A helical minibinder against an FdxN element excision controlling factor protein

The target, an FdxN element excision controlling factor protein from Bacteroidota, or possibly one domain of it: MSEKRERYRQILLDLLQQWAAYTPVNLSEAEGQIIADLQRDHFQLVRLGWQGDAFVHNTVFHFDIKEDGKIWIQANWTDTDIAADLVSRGVEKNDIVLGFQPPRYRPYTGYATA

The starting binder, of 78 residues: QIYDPKEALLFNQIREFVKNNPEILVDPFVEQIKSEEIPLEVVRKIRERLVEVLEKEGEEKLKEKAKKIFDKIIKKLQ

Structure prediction before any mutation:
């Protein structure tokens, strides 16, 4: 339990760090920030700042690890299949909940419902 | 990449919907599109993007299912 939870924390942080490292040059004024509450296991990547005359403040990803050790994908503002990416990194499918999907649709996702 | 919150949410919800759904349940997406006032031209752009992503991934069966799902949604919006 605690070993698996720590492994999941590291997977999430590694994923977020990889995405933060790919900030395009044309978005150089809007930085990627990893915001993590390691006491409560809340993890975000946000993009923030002025891009020219436009203020950017966007969530890219939001993950939670809940008390039962499951990873909830609360936000994915990309076209990447981030749940499949987590599986490829060693997260079990039954440990993933698509939090952004209405509860009535979760049985059809192939991931955990809660 | 899709960064508009309404577009990203719909894109990812439908992508997951097409993977394992044994039935086509489109009415909730139609209601979501109406309540969020998502323009029809944006729904068509999301369709094109998802079809493109699935084609690049070699997911021909899922690509055809996504087309059918979007065609039903668009028909109900018109």
């Amino acid at each position: 339990m605690s070993e698996k939870r720590e492994r999941y924390r590291q997977i999430l942080l590694d994923l977020l760090q990889q995405w933060a490292a790919y900030t395009p040059v044309n978005l150089s004024e809007a930085e990627g920030q990893i915001i993590a509450d390691l006491q409560r296991d809340h993890f975000q990547l946000v993009r923030l700042g002025w891009q020219g005359d436009a203020f950017v403040h966007n969530t890219v990803f939001h993950f939670d690890i809940k008390e039962d050790g499951k990873i909830w994908i609360q936000a994915n503002w990309t076209d990447t299949d981030i749940a499949a990416d987590l599986v490829s990194r060693g997260v079990e499918k039954n440990d993933i909940v698509l939090g952004f999907q209405p509860p009535r649709y979760r049985p059809y996702t192939g991931y955990a419902t809660a | 990449q899709i960064y508009d919150p309404k577009e990203a949410l719909l894109f990812n919800q439908i992508r997951e919907f097409v993977k394992n759904n044994p039935e086509i349940l489109v009415d909730p997406f139609v209601e979501q599109i109406k309540s969020e006032e998502i323009p029809l031209e944006v729904v068509r752009k999301i369709r094109e993007r998802l079809v493109e992503v699935l084609e690049k991934e070699g997911e021909e069966k899922l690509k055809e299912k996504a087309k059918k799902i979007f065609d039903k949604i668009i028909k109900k919006l018109q």

The site is made largely of target loops. One stretch runs from Asn76 through Trp77 and Thr78 to the acidic Asp79 and Asp81. Another runs from Phe100 through the helical Tyr105 to Tyr108, Thr109 and Tyr111, and Leu27 and Arg47 also contribute. All structures and effects on binding described here come from a predictive model, not from measurement.

Each variant carries one or two swaps in the binder and is compared with the parent, the best design up to that point. The first parent is the starting binder, which the model cannot place on the target with confidence.

1. Glutamate in place of Arg15, with leucine in place of Asn21, is disfavored by the calculation. The swaps reverse a charge on the binder's first helix and make the following loop more hydrophobic. Neither parent nor variant has a reliable pose, so contacts offer no explanation.

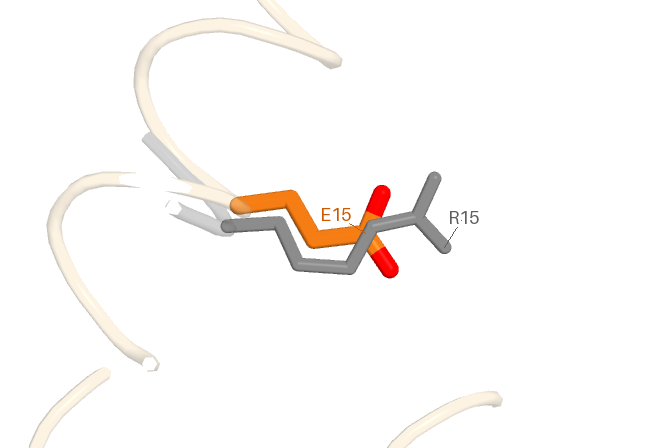
Glutamate (orange) in place of Arg15 (gray), with the parent laid onto the variant's pose; target residues, blue in the close-ups, are too distant to be drawn here. Throughout, dashed lines are the polar contacts of just the one model drawn; the description keeps to bonds found in a majority of the models.

2. With methionine in place of Leu9 and glutamine in place of Arg15, the variant is disfavored. The first helix loses a positive charge and trades a branched side chain for a flexible one. The binder's position stays uncertain, and the two effects cannot be separated.

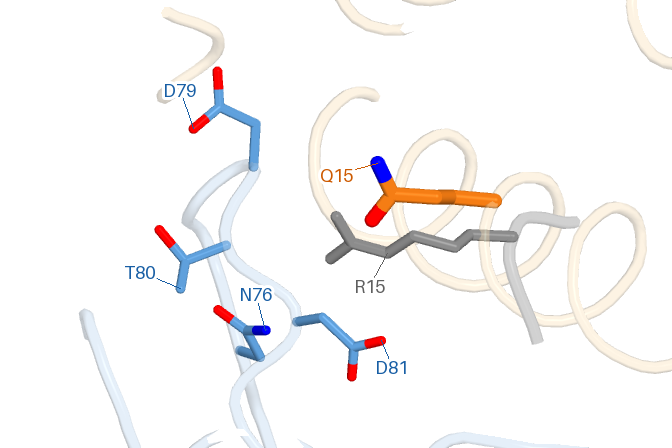
Glutamine in place of Arg15, with target Asn76, Asp79, Thr80 and Asp81.

3. Glutamate in place of Gln13 is disfavored. This swap in the first helix preserves shape but turns an amide, which can donate hydrogen bonds, into a charged acceptor. Without a dependable pose, the loss cannot be traced to a contact.

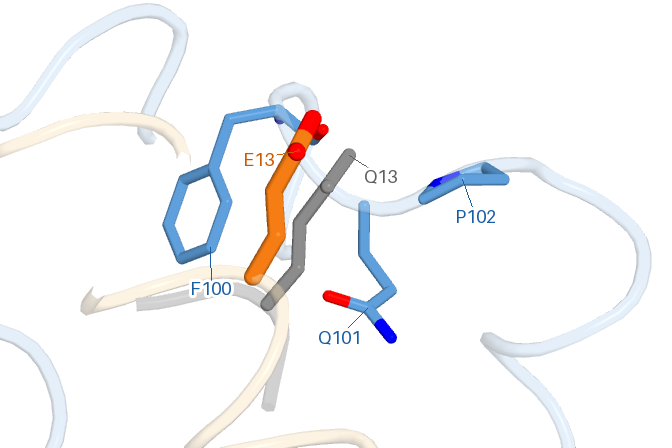
Glutamate in place of Gln13, with target Phe100, Gln101 and Pro102.

4. Asparagine in place of Arg15 and tyrosine in place of Arg49 are together disfavored by the calculation. The first and third helices each give up a positive charge. That might suit the target's aspartates poorly, but there is still no trustworthy pose to support the idea.

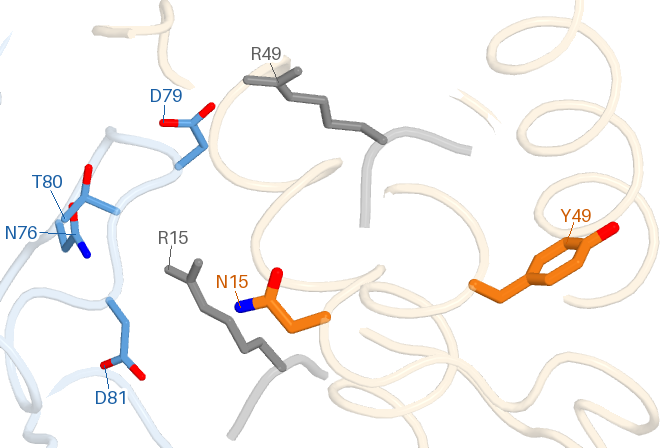
Asparagine in place of Arg15 and tyrosine in place of Arg49, with target Asn76, Asp79, Thr80 and Asp81.

5. Alanine in place of Pro22, with methionine in place of Leu25, is favored, and the binder now takes a defined position. Met25, in the second helix, rests against target Tyr105, while Ala22, in the preceding loop, makes no consistent contact. Methionine can mold itself to an aromatic ring, and removing proline may relax the loop, so either swap could contribute. This variant becomes the parent.

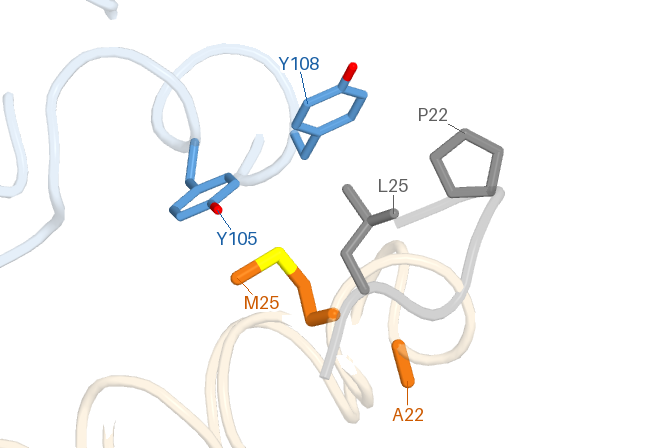
Methionine in place of Leu25 and alanine in place of Pro22, with target Tyr105 and Tyr108.

6. Serine in place of Asn12 is strongly disfavored. From the first helix, Asn12 hydrogen-bonds to the backbone of target Asn76 and Thr78 and to the Asn76 side chain, and also touches Phe100. With serine the pose becomes uncertain. A short hydroxyl probably cannot span the partners that the amide joins.

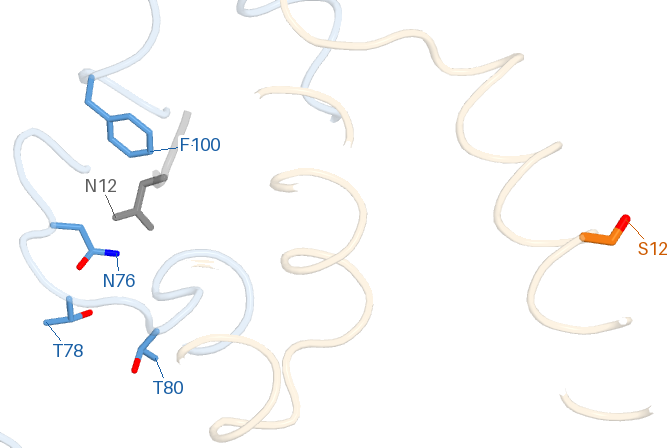
Serine in place of Asn12, laid onto the parent's pose, with target Asn76, Thr78, Thr80 and Phe100.

7. Tyrosine in place of Phe11 is strongly disfavored by the calculation. The parent's ring, on the first helix, lies against target Asp79, whereas the variant has no reliable placement. The only addition is a hydroxyl, which suggests little tolerance for extra length or polarity here.

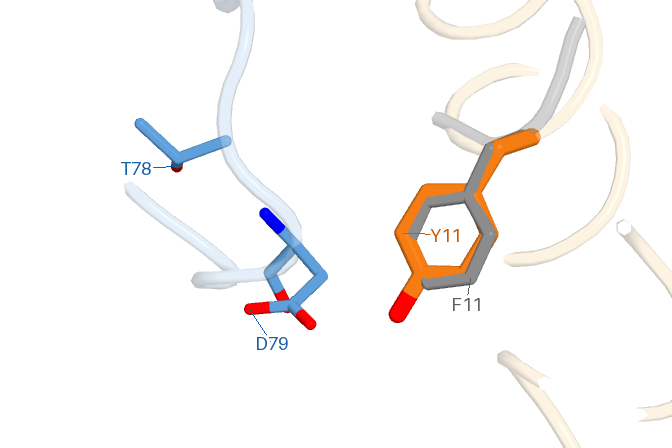
Tyrosine in place of Phe11, laid onto the parent's pose, with target Thr78 and Asp79.

8. A variant with methionine in place of Phe11 and arginine in place of Val53 is heavily disfavored. Both original residues press on target Asp79, Val53 doing so from the third helix, and the defined pose disappears. Arginine might have paired with the aspartate, but close nonpolar packing may matter more at these positions. Neither swap can be blamed alone.

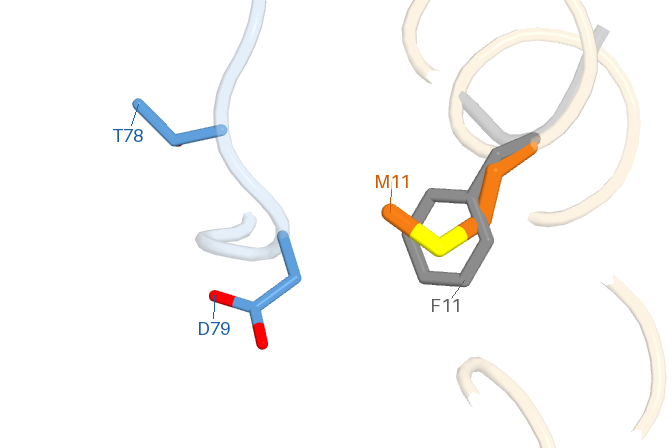
Methionine in place of Phe11, with target Thr78 and Asp79.

9. Leucine in place of Lys19, with methionine in place of Pro28, is strongly disfavored. In the parent, Lys19 of the first helix forms a salt bridge with target Asp81, and Pro28 of the second sits against target Tyr105. Leucine cannot form the ion pair and methionine lacks proline's compact ring. Either could explain why the model no longer settles on a pose.

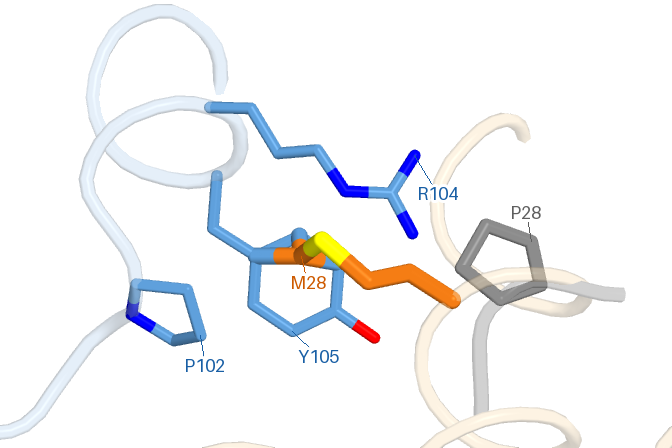
Methionine in place of Pro28, with target Pro102, Arg104 and Tyr105.

10. Asparagine in place of Gln1 and lysine in place of Arg15 are, as a pair, strongly disfavored. Gln1, at the binder's tip, hydrogen-bonds to the backbone of target Thr59. Arg15 bonds to the backbone of target Asp79 and Thr80 and lies along Thr80 and Asp81. The variant's pose is uncertain although charge is conserved, so the reach of glutamine or the multiple donors of arginine may be needed.

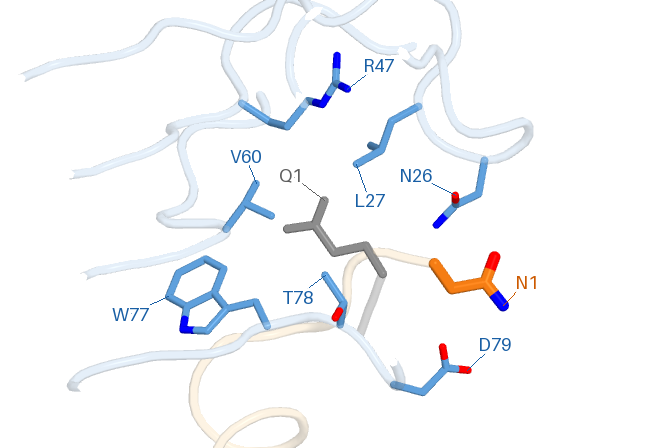
Asparagine in place of Gln1, with target residues including Asn26, Leu27, Arg47, Val60 and Trp77.

11. With phenylalanine in place of Asn20 and asparagine in place of Arg49, the variant is disfavored, though it keeps a pose. Phe20, at the end of the first helix, spreads over target Tyr108, Thr109 and Gly110 but gives up the hydrogen bond from Asn20 to the Thr109 backbone. Asn49 loses the salt bridge to target Asp79. Binder Ile2 also leaves Asp79, and binder Glu16 leaves Thr109 and Tyr111. The added packing apparently does not repay these losses.

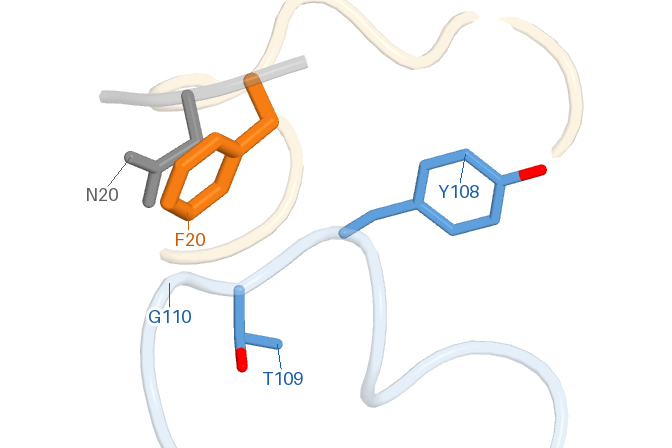
Phenylalanine in place of Asn20, with target Tyr108, Thr109 and Gly110.

12. Arginine in place of Gln13 is strongly disfavored by the calculation. Gln13 fits against target Phe100 and Gln101, bonding to the Phe100 backbone and, through its own backbone, to Gln101. Arginine leaves the binder without a secure position. Since glutamate was also disfavored in the starting design, a neutral amide seems to suit this spot better than either charge.

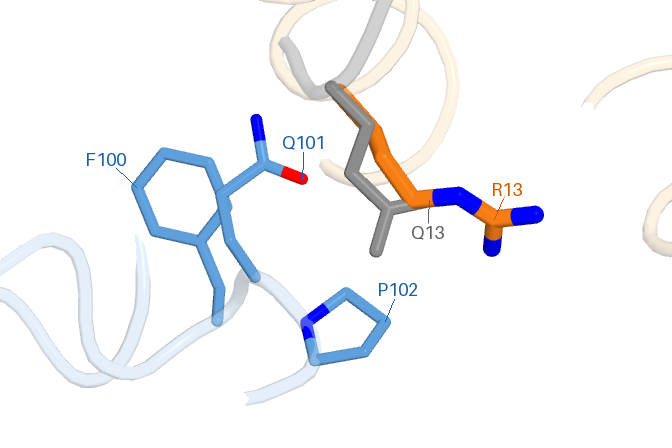
Arginine in place of Gln13, laid onto the parent's pose, with target Phe100, Gln101 and Pro102.

13. Glutamate in place of Gln1, with isoleucine in place of Arg15, is heavily disfavored and gives no reliable pose. Neither new side chain can donate the hydrogen bonds that the parent makes to the target backbone at Thr59, Asp79 and Thr80. Every replacement of Arg15 so far has been disfavored, but always alongside another swap, so its importance remains an inference.

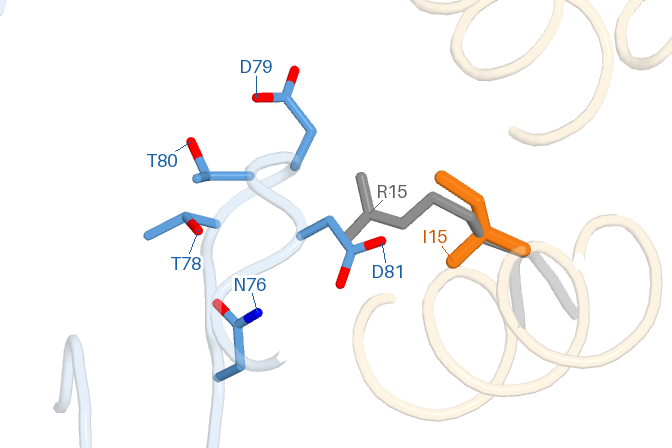
Isoleucine in place of Arg15, laid onto the parent's pose, with target Asn76, Thr78, Asp79, Thr80 and Asp81.

14. Methionine in place of Pro28, this time alone, is disfavored. Proline's contact with target Tyr105 gives way to an uncertain pose, perhaps because a rigid ring stacks better on the tyrosine or helps shape the second helix. The penalty is smaller than in variant 9, which suggests that losing Lys19 added to the cost there.

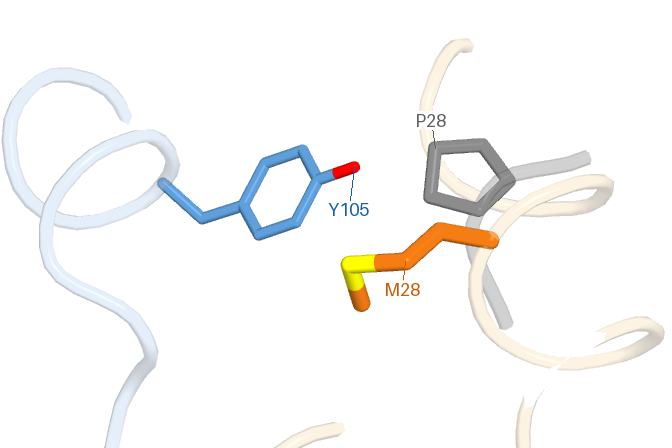
Methionine in place of Pro28, with target Tyr105.

15. Methionine in place of Leu9, as a single swap, is strongly disfavored. Leu9 packs against target Phe100, and with methionine the model cannot place the binder confidently. Both residues are hydrophobic, so the branched shape of leucine is probably what fits here.

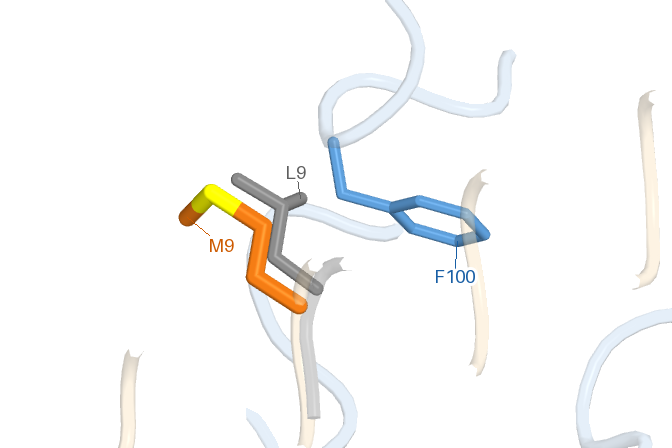
Methionine in place of Leu9, with target Phe100.

16. Methionine in place of Tyr3 is strongly favored by the calculation. Tyr3, in the binder's N-terminal loop, hydrogen-bonds to target Asn26 and touches Asn26 and Leu27. Met3 instead packs on target Thr78 and Asp79 and pairs its backbone with that of Trp77, taking over the role of binder Ile2. Ile2 moves to target Pro24, and the backbone of binder Gln1 gains hydrogen bonds to Asp79. The tail thus appears to shift by one residue, and the extra backbone pairing plausibly explains the gain. This variant becomes the parent.

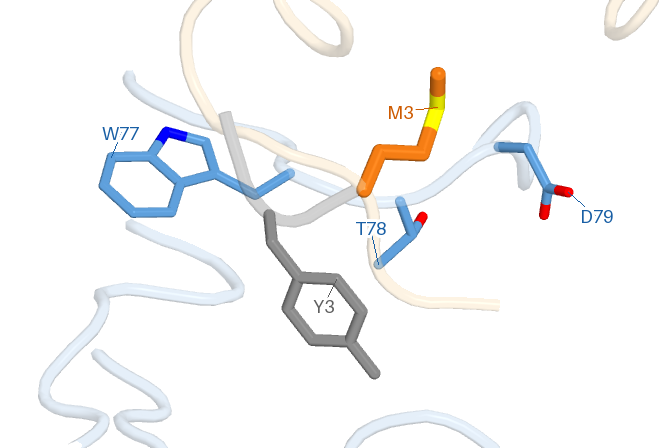
Methionine in place of Tyr3, with the parent laid onto the variant's pose, and target Trp77, Thr78 and Asp79.

17. Proline in place of Leu9 and serine in place of Phe17 are together strongly disfavored. Leu9 covers target Phe100, while Phe17, further along the first helix, meets target Gln101, Tyr105, Tyr108 and Thr109. Pro9 only grazes target Trp77, and Ser17 only grazes Gln101. Binder Asn12 also loses a hydrogen bond to Asn76, and binder Glu16 and Phe29 come away from Thr109 and Tyr105. Lost hydrophobic bulk and a helix disturbed by proline could both be responsible.

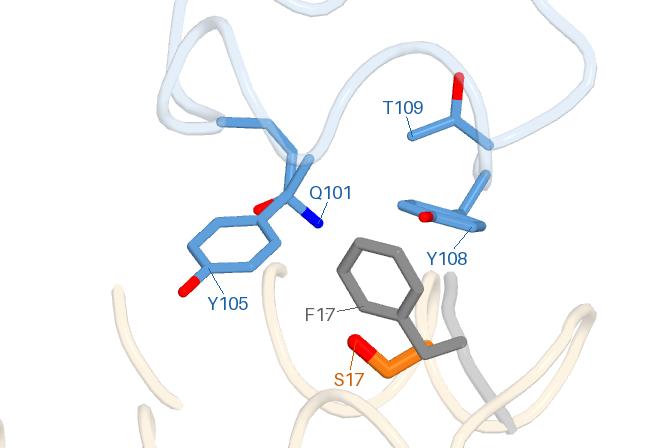
Serine in place of Phe17, with target Gln101, Tyr105, Tyr108 and Thr109.

18. Glutamate in place of Ile24, with leucine in place of Phe29, is favored. In the second helix, Glu24 keeps isoleucine's contact with target Tyr108, while Leu29 only brushes the target Tyr105 that phenylalanine packed against. Binder Gln13 exchanges its earlier hydrogen bonds for one from its side chain to target Gln101, and binder Ile2 leaves target Pro24. These contacts do not clearly explain the gain or assign it to either swap. Both pass into the new parent.

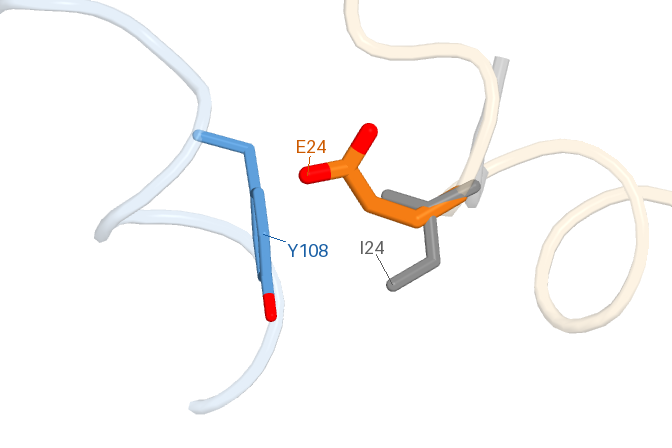
Glutamate in place of Ile24, with target Tyr108.

19. Leucine in place of Met25, a return to the starting residue, is strongly disfavored by the calculation. Either side chain touches target Tyr105 and Tyr108, but with leucine, binder Phe17 loses its contact with Tyr108 and binder Asn20 gains one. Flexible methionine may let its neighbors fit the tyrosines better. The result suggests that Met25 contributed to the gain in variant 5.

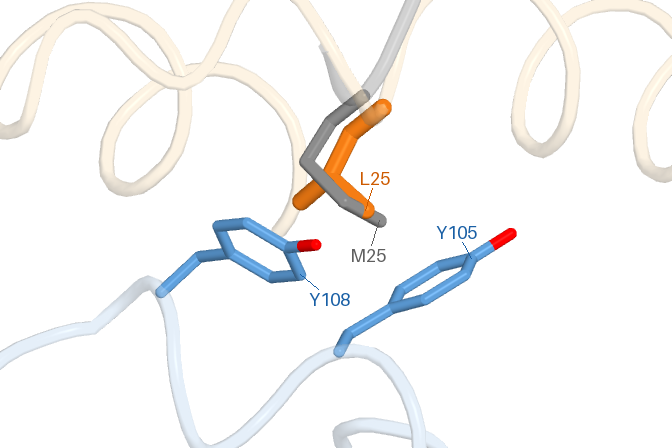
Leucine in place of Met25, with target Tyr105 and Tyr108.

The best design overall is variant 18, which carries Met3, Ala22, Glu24, Met25 and Leu29. It is strongly favored over the starting binder, and its predicted interface is confident.

Its sequence: QIMDPKEALLFNQIREFVKNNAEEMVDPLVEQIKSEEIPLEVVRKIRERLVEVLEKEGEEKLKEKAKKIFDKIIKKLQ

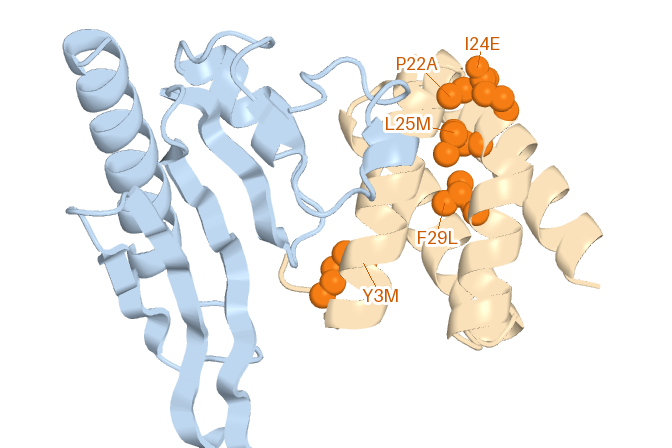
The final complex, with the target in pale blue, the binder in pale orange and the side chains that differ from the start as orange spheres.

On the target's aromatic patch, the predictions favor hydrophobic side chains of particular shapes. Binder Leu9 suits target Phe100, flexible Met25 suits Tyr105 and Tyr108, and compact Pro28 suits Tyr105. Binder Phe17 also packs on both tyrosines, though it was replaced only as part of a pair. Leucine and methionine are not interchangeable at positions 9 and 25, whereas the nearby positions 24 and 29 accept glutamate and leucine together.

Along the target stretch from Asn76 to Asp81, the predictions favor hydrogen bonds to the backbone. These come from the binder's tail, with methionine at position 3, from the amide of Asn12 and from Arg15. Binder Phe11 and Val53 pack on target Asp79, while Arg49 and Lys19 form salt bridges with Asp79 and Asp81. Neutral amides at binder positions 13 and 20 bond to target Gln101 and the Thr109 backbone. The support for Arg15, Lys19, Asn20, Arg49 and Val53 rests on modelled contacts and paired swaps.

The predictions weigh against shortening Asn12, charging position 13, adding a hydroxyl to Phe11, or removing the positive charges that face the target's aspartates. At this site even a conservative swap can carry a large computed penalty, so chemical similarity is a poor guide to what the interface will accept.